Changes to a minibinder against ribosomal protein bL9

The target was large ribosomal subunit protein bL9 from unclassified Candidatus Peregrinibacteria.

Target sequence: MKVIFTQSVPGVARQGEVRNVKPGYFRNFLMPRELAIHATTRLISEWESKRKQMVIDKEQLREQFKEISKRLSEKPVLLEKKVTSKGTLYGGVKTSDVAKAVKEQLNIDLPEESIVISEPIKAVGTHKLLVHLEHKVEAKMQLKVVEKKA

Starting binder sequence: SSANFEYLSPAEAMRRIRAVYRAVRRRARRKSDREILRIGDRLYGSVVRLDARGPLSPIVYQAYFTQLELLLERLEQ

All structures and binding effects were predicted by computer, not measured.

Trial 1, Gln62His, strengthened predicted engagement of the target. In the binder's third helix, Gln62 had rested against the target's Leu43 and Trp47. Histidine kept both contacts and added packing and a hydrogen bond with the target's Glu46, so a ring that can also donate a hydrogen bond seemed to suit this partly polar patch. The variant became the parent sequence.

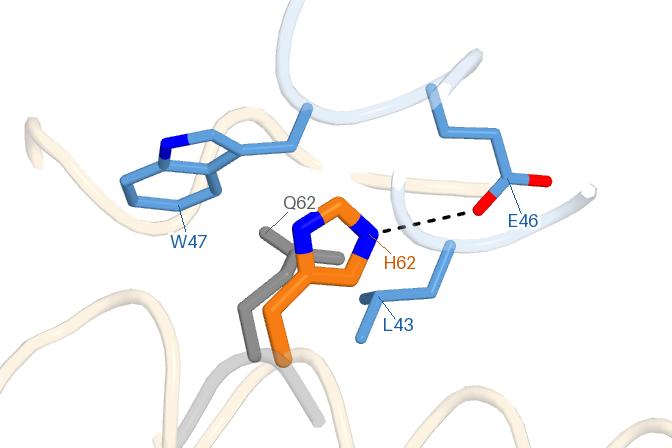
Gln62His beside the target's Leu43, Glu46 and Trp47, with the old side chain in gray, the new one in orange and target residues in blue. Dashes in these pictures mark polar contacts in a single prediction; some don't hold up in repeat predictions, and the text doesn't count them.

In trial 2, with Ser46His + Pro55Ser + Gln67Leu, the binder's predicted hold loosened greatly, and no reliable bound structure emerged. Ser46 had hydrogen-bonded to the target's Glu34, while Pro55 only grazed its Gln15. Gln67 had lain against the target's Ile37 and bonded to its His38 backbone, a bond that a leucine side chain cannot make. No single change could be blamed.

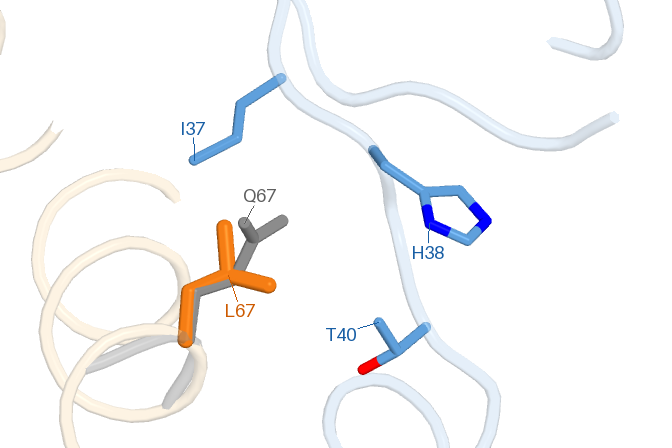
Gln67Leu, overlaid on the earlier pose, with the target's Ile37, His38 and Thr40.

The binder bearing Ile59Glu, in trial 3, was predicted to fall far below the parent sequence. Ile59, in the third helix, had nestled against the target's Ile4, Gly16 and Trp47. The variant had no dependable placement, probably because burying a carboxylate among nonpolar groups is costly.

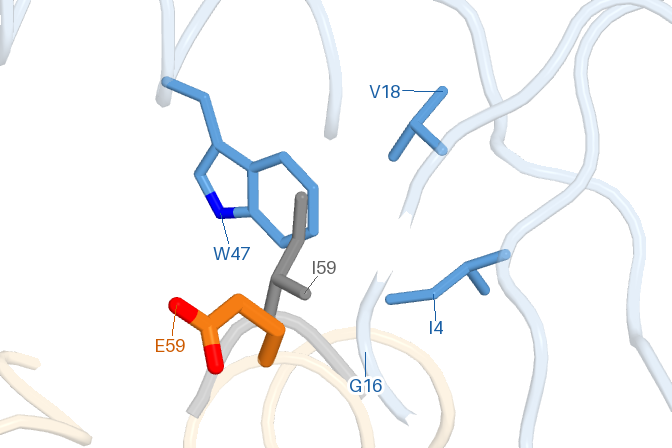
Ile59Glu with the target's Ile4, Gly16, Val18 and Trp47.

For trial 4, Ser46Lys + Ile59Glu, the computed outcome was strongly negative for binding, again without a credible complex. Lysine might in principle have paired with the target's Glu34, but Ile59Glu was damaging enough alone that little could be learned about position 46.

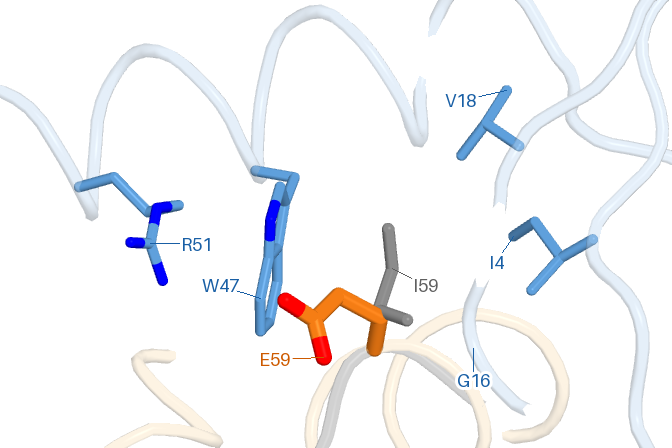
Ile59Glu, superimposed on the earlier pose, with the target's Ile4, Gly16, Val18, Trp47 and Arg51.

In trial 5, the predicted effect of His62Glu on binding was unfavorable. Glutamate still touched the target's Leu43, hydrogen-bonded to its Trp47 and formed a salt bridge with its Lys50. However, the bond to the target's Glu46 gave way to a close approach of like charges, and the binder's Glu69 and Glu73 lost their salt bridges to the target's Arg42. Repulsion and reduced packing probably outweighed the gains.

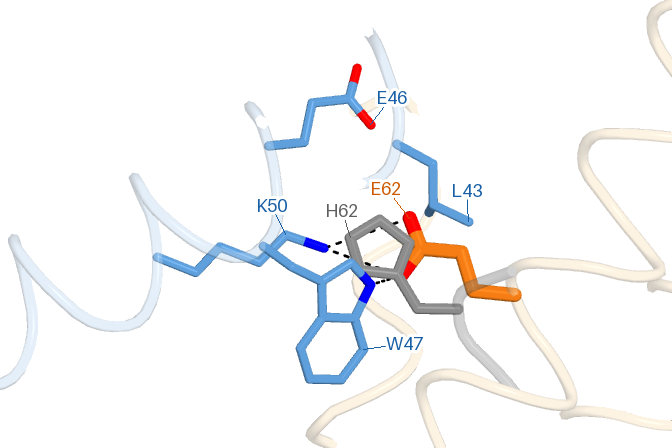
His62Glu with the target's Leu43, Glu46, Trp47 and Lys50.

Trial 6, Ser57Met + His62Gln + Gln67Glu, sharply weakened modelled engagement and left the binding mode uncertain. Ser57 had bonded to the target's Gln15 through its backbone, which methionine could also do. His62Gln undid the earlier gain, and a charged Glu67 could not donate a hydrogen bond to the target's His38 backbone. These effects could not be separated.

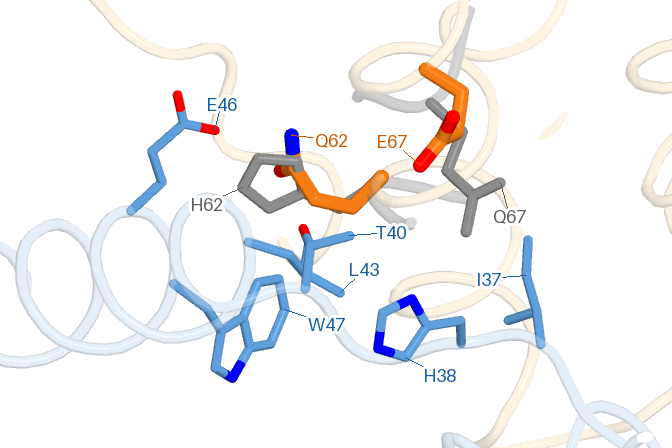
His62Gln and Gln67Glu, overlaid on the earlier pose, with the target's Ile37, His38, Thr40, Leu43, Glu46 and Trp47.

With Asn4Gln + Leu56His in trial 7, the predicted hold became much looser. Both positions lay in binder loops. Asn4 had packed against the target's Lys50 and bonded to its backbone, whereas the longer glutamine found no lasting contact. His56 gained a hydrogen bond and packing with the target's Gln15, which leucine had only brushed. Meanwhile the binder's Glu6 and Tyr7 left the target's Met54, and Ser46 lost its bond to the target's Glu34. A displaced N-terminal loop may have contributed.

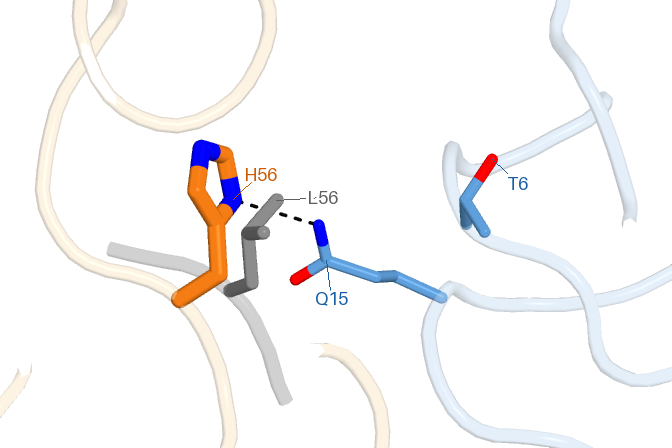
Leu56His with the target's Thr6 and Gln15.

In trial 8, the binder carrying Leu43Phe + Pro55Asp was predicted to underperform the parent sequence. Phe43, in the second helix, reached the target's Ile37 more fully than leucine had, and Asp55 made a backbone hydrogen bond with the target's Gln15. Yet the binder's Glu6 and Pro58 came away from the target's Trp47, and Asn4 stopped packing against its Lys50. The local gains apparently did not cover these losses.

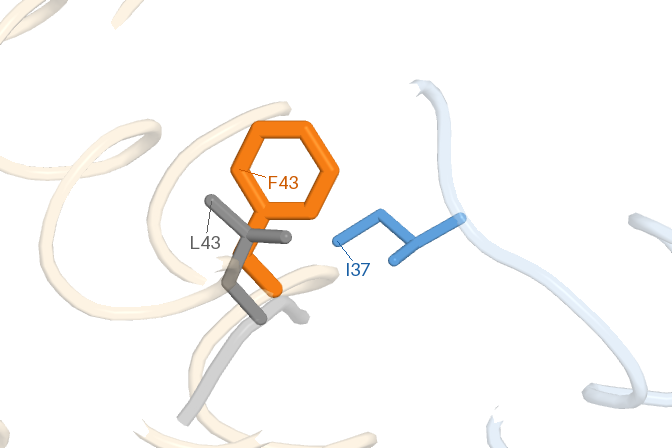
Leu43Phe with the target's Ile37.

Trial 9, Glu6Met, gave a computed outcome that was positive for binding. In the N-terminal loop, Glu6 had touched the target's Trp47 and Met54 and formed a salt bridge with its Arg51. Methionine gave up the bridge but lay against Trp47, Met54 and also Lys50, while the binder's His62 gained a hydrogen bond to the target's Trp47. A flexible nonpolar chain seemed to fit this helical face better than a charge, even though the salt bridges to the target's Arg42 were lost too. This became the parent sequence.

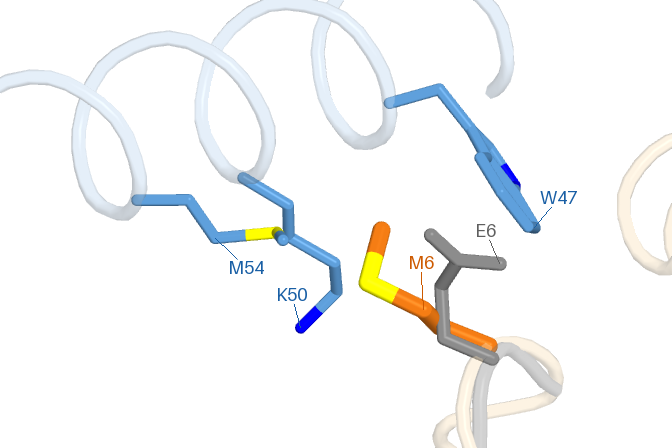
Glu6Met with the target's Trp47, Lys50 and Met54, the old binder overlaid on the new pose.

In trial 10, Tyr64Phe had essentially no predicted effect on binding. Both rings sat against the target's Thr6 and Ile37, suggesting that the tyrosine hydroxyl added little. The parent sequence was retained.

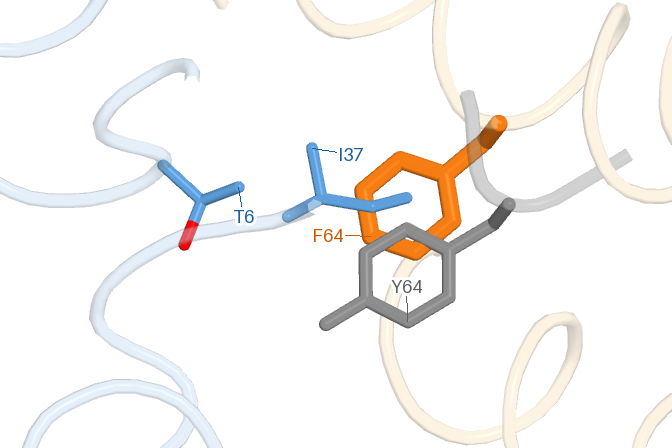
Tyr64Phe with the target's Thr6 and Ile37.

Predicted engagement intensified in trial 11, Phe5Trp + Thr66Asp. Trp5 only skimmed the target's Trp47, as phenylalanine had. In the third helix, Thr66 had scarcely reached the target's Thr40 and Leu43, but aspartate hydrogen-bonded to the former and packed against the latter. The contacts pointed to Asp66, although neither change was tested alone. Both entered the parent sequence.

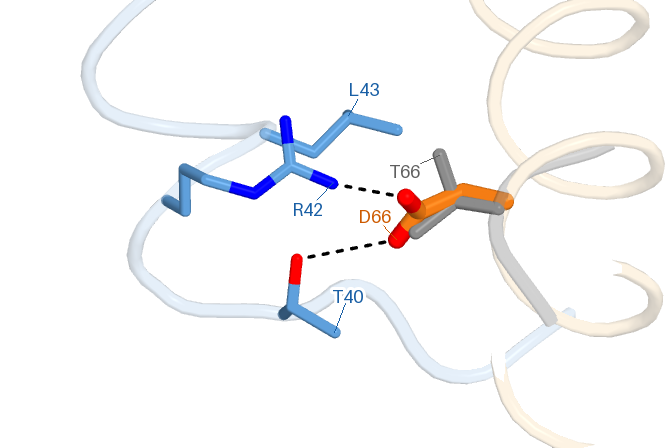
Thr66Asp with the target's Thr40, Arg42 and Leu43.

With Ser57Met + Tyr64Phe + Arg74Glu in trial 12, the modelled hold was about the same. Met57 kept the backbone bond to the target's Gln15 and added packing against it, Phe64 matched tyrosine's contacts, and position 74 had no stable partner with either charge. The extra packing brought no clear benefit, and the changes were not kept.

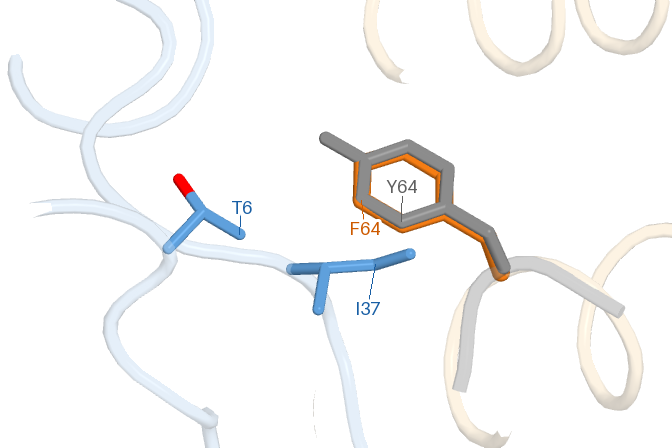
Tyr64Phe beside the target's Thr6 and Ile37.

In trial 13, the binder bearing Tyr64Phe alone was predicted to perform like the parent sequence, which now included Trp5 and Asp66. The ring again covered the target's Thr6 and Ile37, and the parent sequence stood.

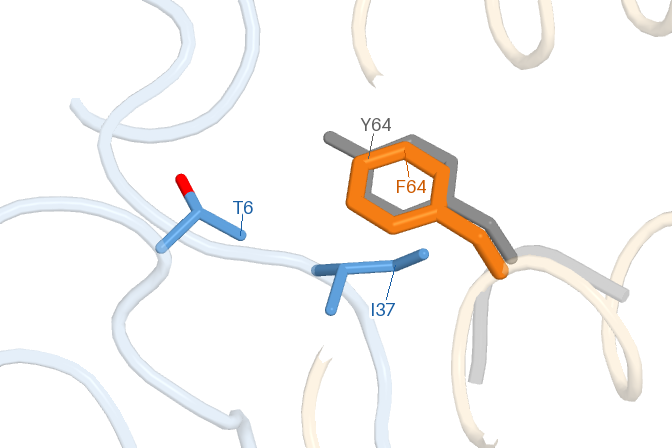
Tyr64Phe near the target's Thr6 and Ile37.

For trial 14, Ala3Glu + Arg49Lys + Pro58Trp, the computed outcome was markedly negative. Position 3 remained at the fringe of the target's Lys50, Lys49 preserved the salt bridge to its Glu34, and Trp58 met its Trp47 as proline had. Elsewhere, the binder's Met6 lost the target's Trp47, Ile59 lost its Gly16, and Ser46 no longer bonded to its Glu34. The bulky tryptophan may have crowded its neighbors, but the contacts did not fully explain so large a drop.

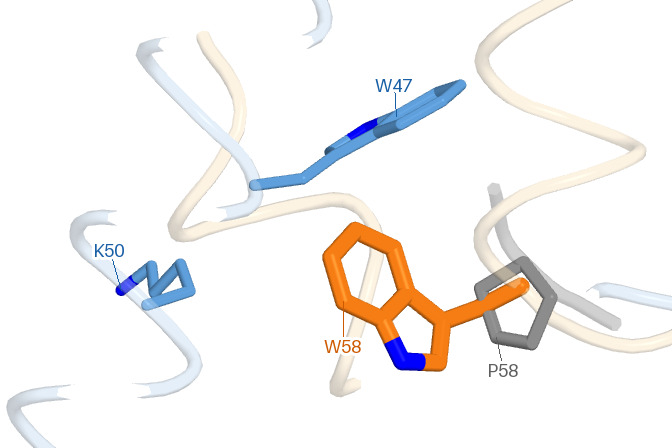
Pro58Trp with the target's Trp47 and Lys50.

In trial 15, the predicted effect of Ser2Leu + Arg49Thr + Tyr64Asn was highly unfavorable, with no trustworthy bound arrangement. Ser2 had touched the target's Glu46. Threonine could not replace Arg49's salt bridge to the target's Glu34, and asparagine removed the ring that covered its Thr6 and Ile37. Any of these changes could have mattered.

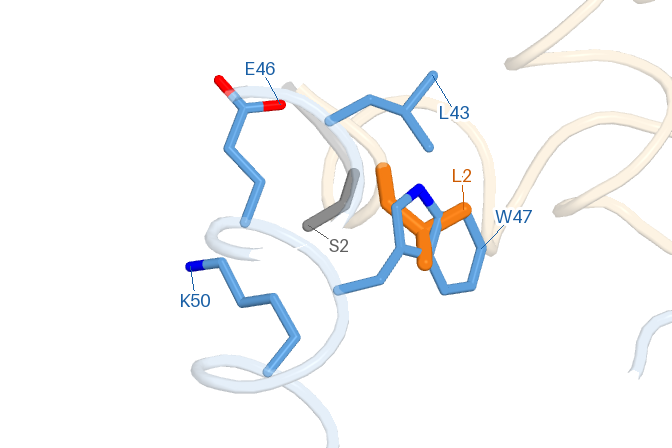
Ser2Leu, overlaid on the earlier pose, with the target's Leu43, Glu46, Trp47 and Lys50.

Predicted engagement remained much the same in trial 16, Ala63Gly. Alanine had packed against the target's Ile37, whereas glycine only grazed its Ile4, Ile37 and Leu43. The methyl group seemed dispensable, but its removal offered no advantage and was not adopted.

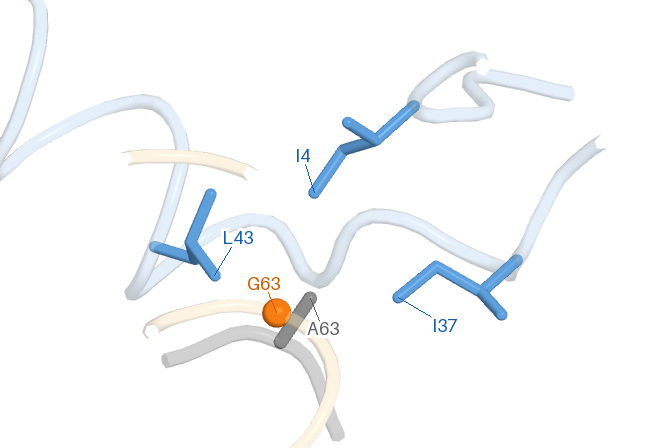
Ala63Gly with the target's Ile4, Ile37 and Leu43.

With Tyr64Phe + Arg74Glu in trial 17, the computed hold was essentially unchanged. Phe64 retained the target's Thr6 and Ile37, and position 74 stayed off the interface. The binder's Gln67 lost its bond to the target's His38 backbone without evident cost, so that bond alone might not explain the earlier setbacks involving Gln67. The parent sequence was kept.

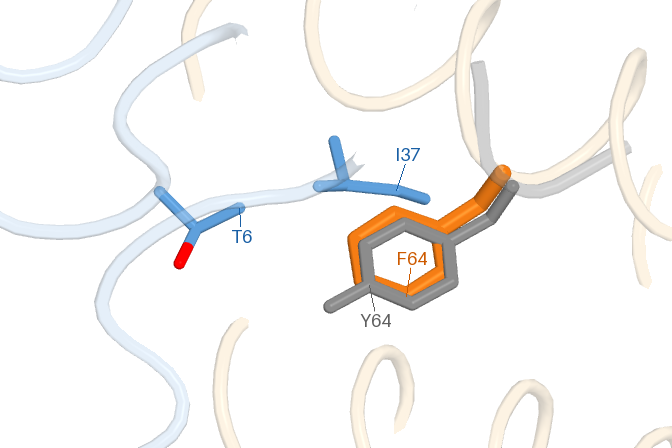
Tyr64Phe against the target's Thr6 and Ile37.

In trial 18, the binder carrying Arg49Met + Gln67His was predicted to do far worse than the parent sequence and could not be placed reliably. Methionine removed the charge that paired with the target's Glu34, while histidine altered the shape presented to its Ile37 and His38. Either was a plausible cause.

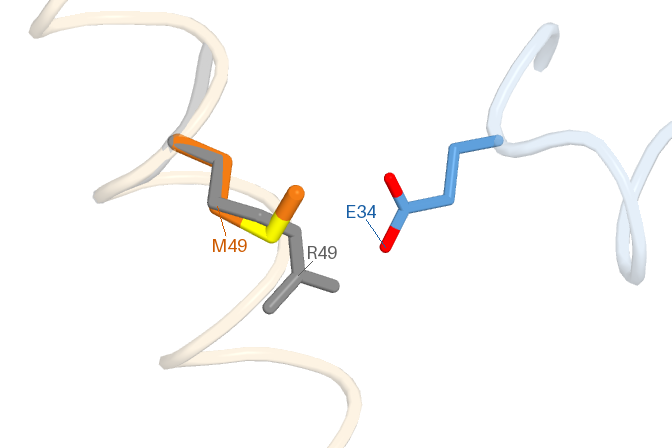
Arg49Met, superimposed on the earlier pose, with the target's Glu34.

Trial 19, Ser46His + Ser57Met + Tyr64Phe, had a positive computed outcome for binding. In the second helix, Ser46 had contacted only the target's Glu34. Histidine packed against both Glu34 and Thr6 of the target, hydrogen-bonding to Thr6 and to the Glu34 backbone. Met57 lay across the target's Gln15 and Gly16, and Phe64 kept its usual contacts. Since those two changes had been neutral alongside Arg74Glu in trial 12, His46 was the likeliest source of the gain, though it was never isolated. All three changes were kept.

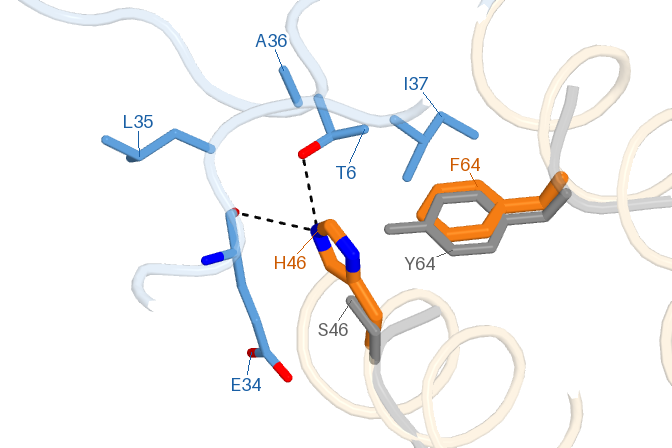
Ser46His and Tyr64Phe with the target's Thr6, Glu34, Leu35, Ala36 and Ile37.

This variant was the best overall, with a confidently modelled interface and far better predicted binding than the starting design. It carried Phe5Trp + Glu6Met + Ser46His + Ser57Met + Gln62His + Tyr64Phe + Thr66Asp.

Final binder sequence: SSANWMYLSPAEAMRRIRAVYRAVRRRARRKSDREILRIGDRLYGHVVRLDARGPLMPIVYHAFFDQLELLLERLEQ

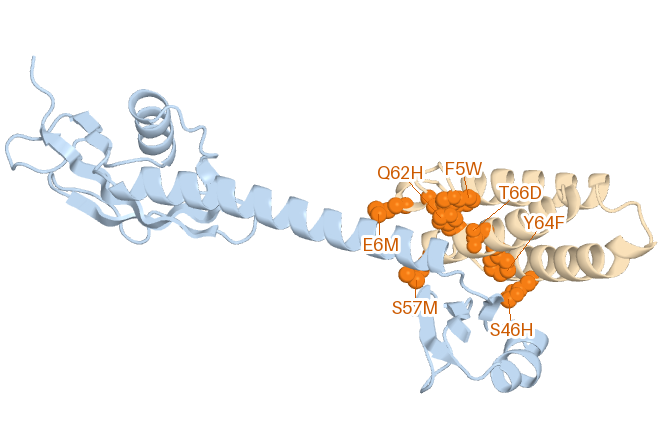
The final complex, with the target in pale blue, the binder in pale orange and side chains that differ from the start as orange spheres.

The predictions favored nonpolar cover for the target's Ile4, Ile37, Trp47 and Met54. On the binder, that meant isoleucine at 59, methionine at 6 and an aromatic ring at 64, where tyrosine and phenylalanine served equally. Around this core they favored hydrogen-bonding side chains: His62 beside the target's Leu43, Glu46 and Trp47, and probably His46 at its Thr6 and Glu34 and Asp66 at its Thr40. In the final model, Asp66 also formed a salt bridge with the target's Arg42.

The predictions argued most clearly against glutamate at binder positions 59 and 62, where it faced nonpolar residues or a like charge. They also favored keeping the binder's Arg49, opposite the target's Glu34, and Gln67, beside its His38, although these were only ever replaced together with other changes. The same caution applied to the binder's Asn4, Pro55 and Pro58. New contacts at the edges did not help in variants that also loosened the packing around the target's Trp47 or Met54.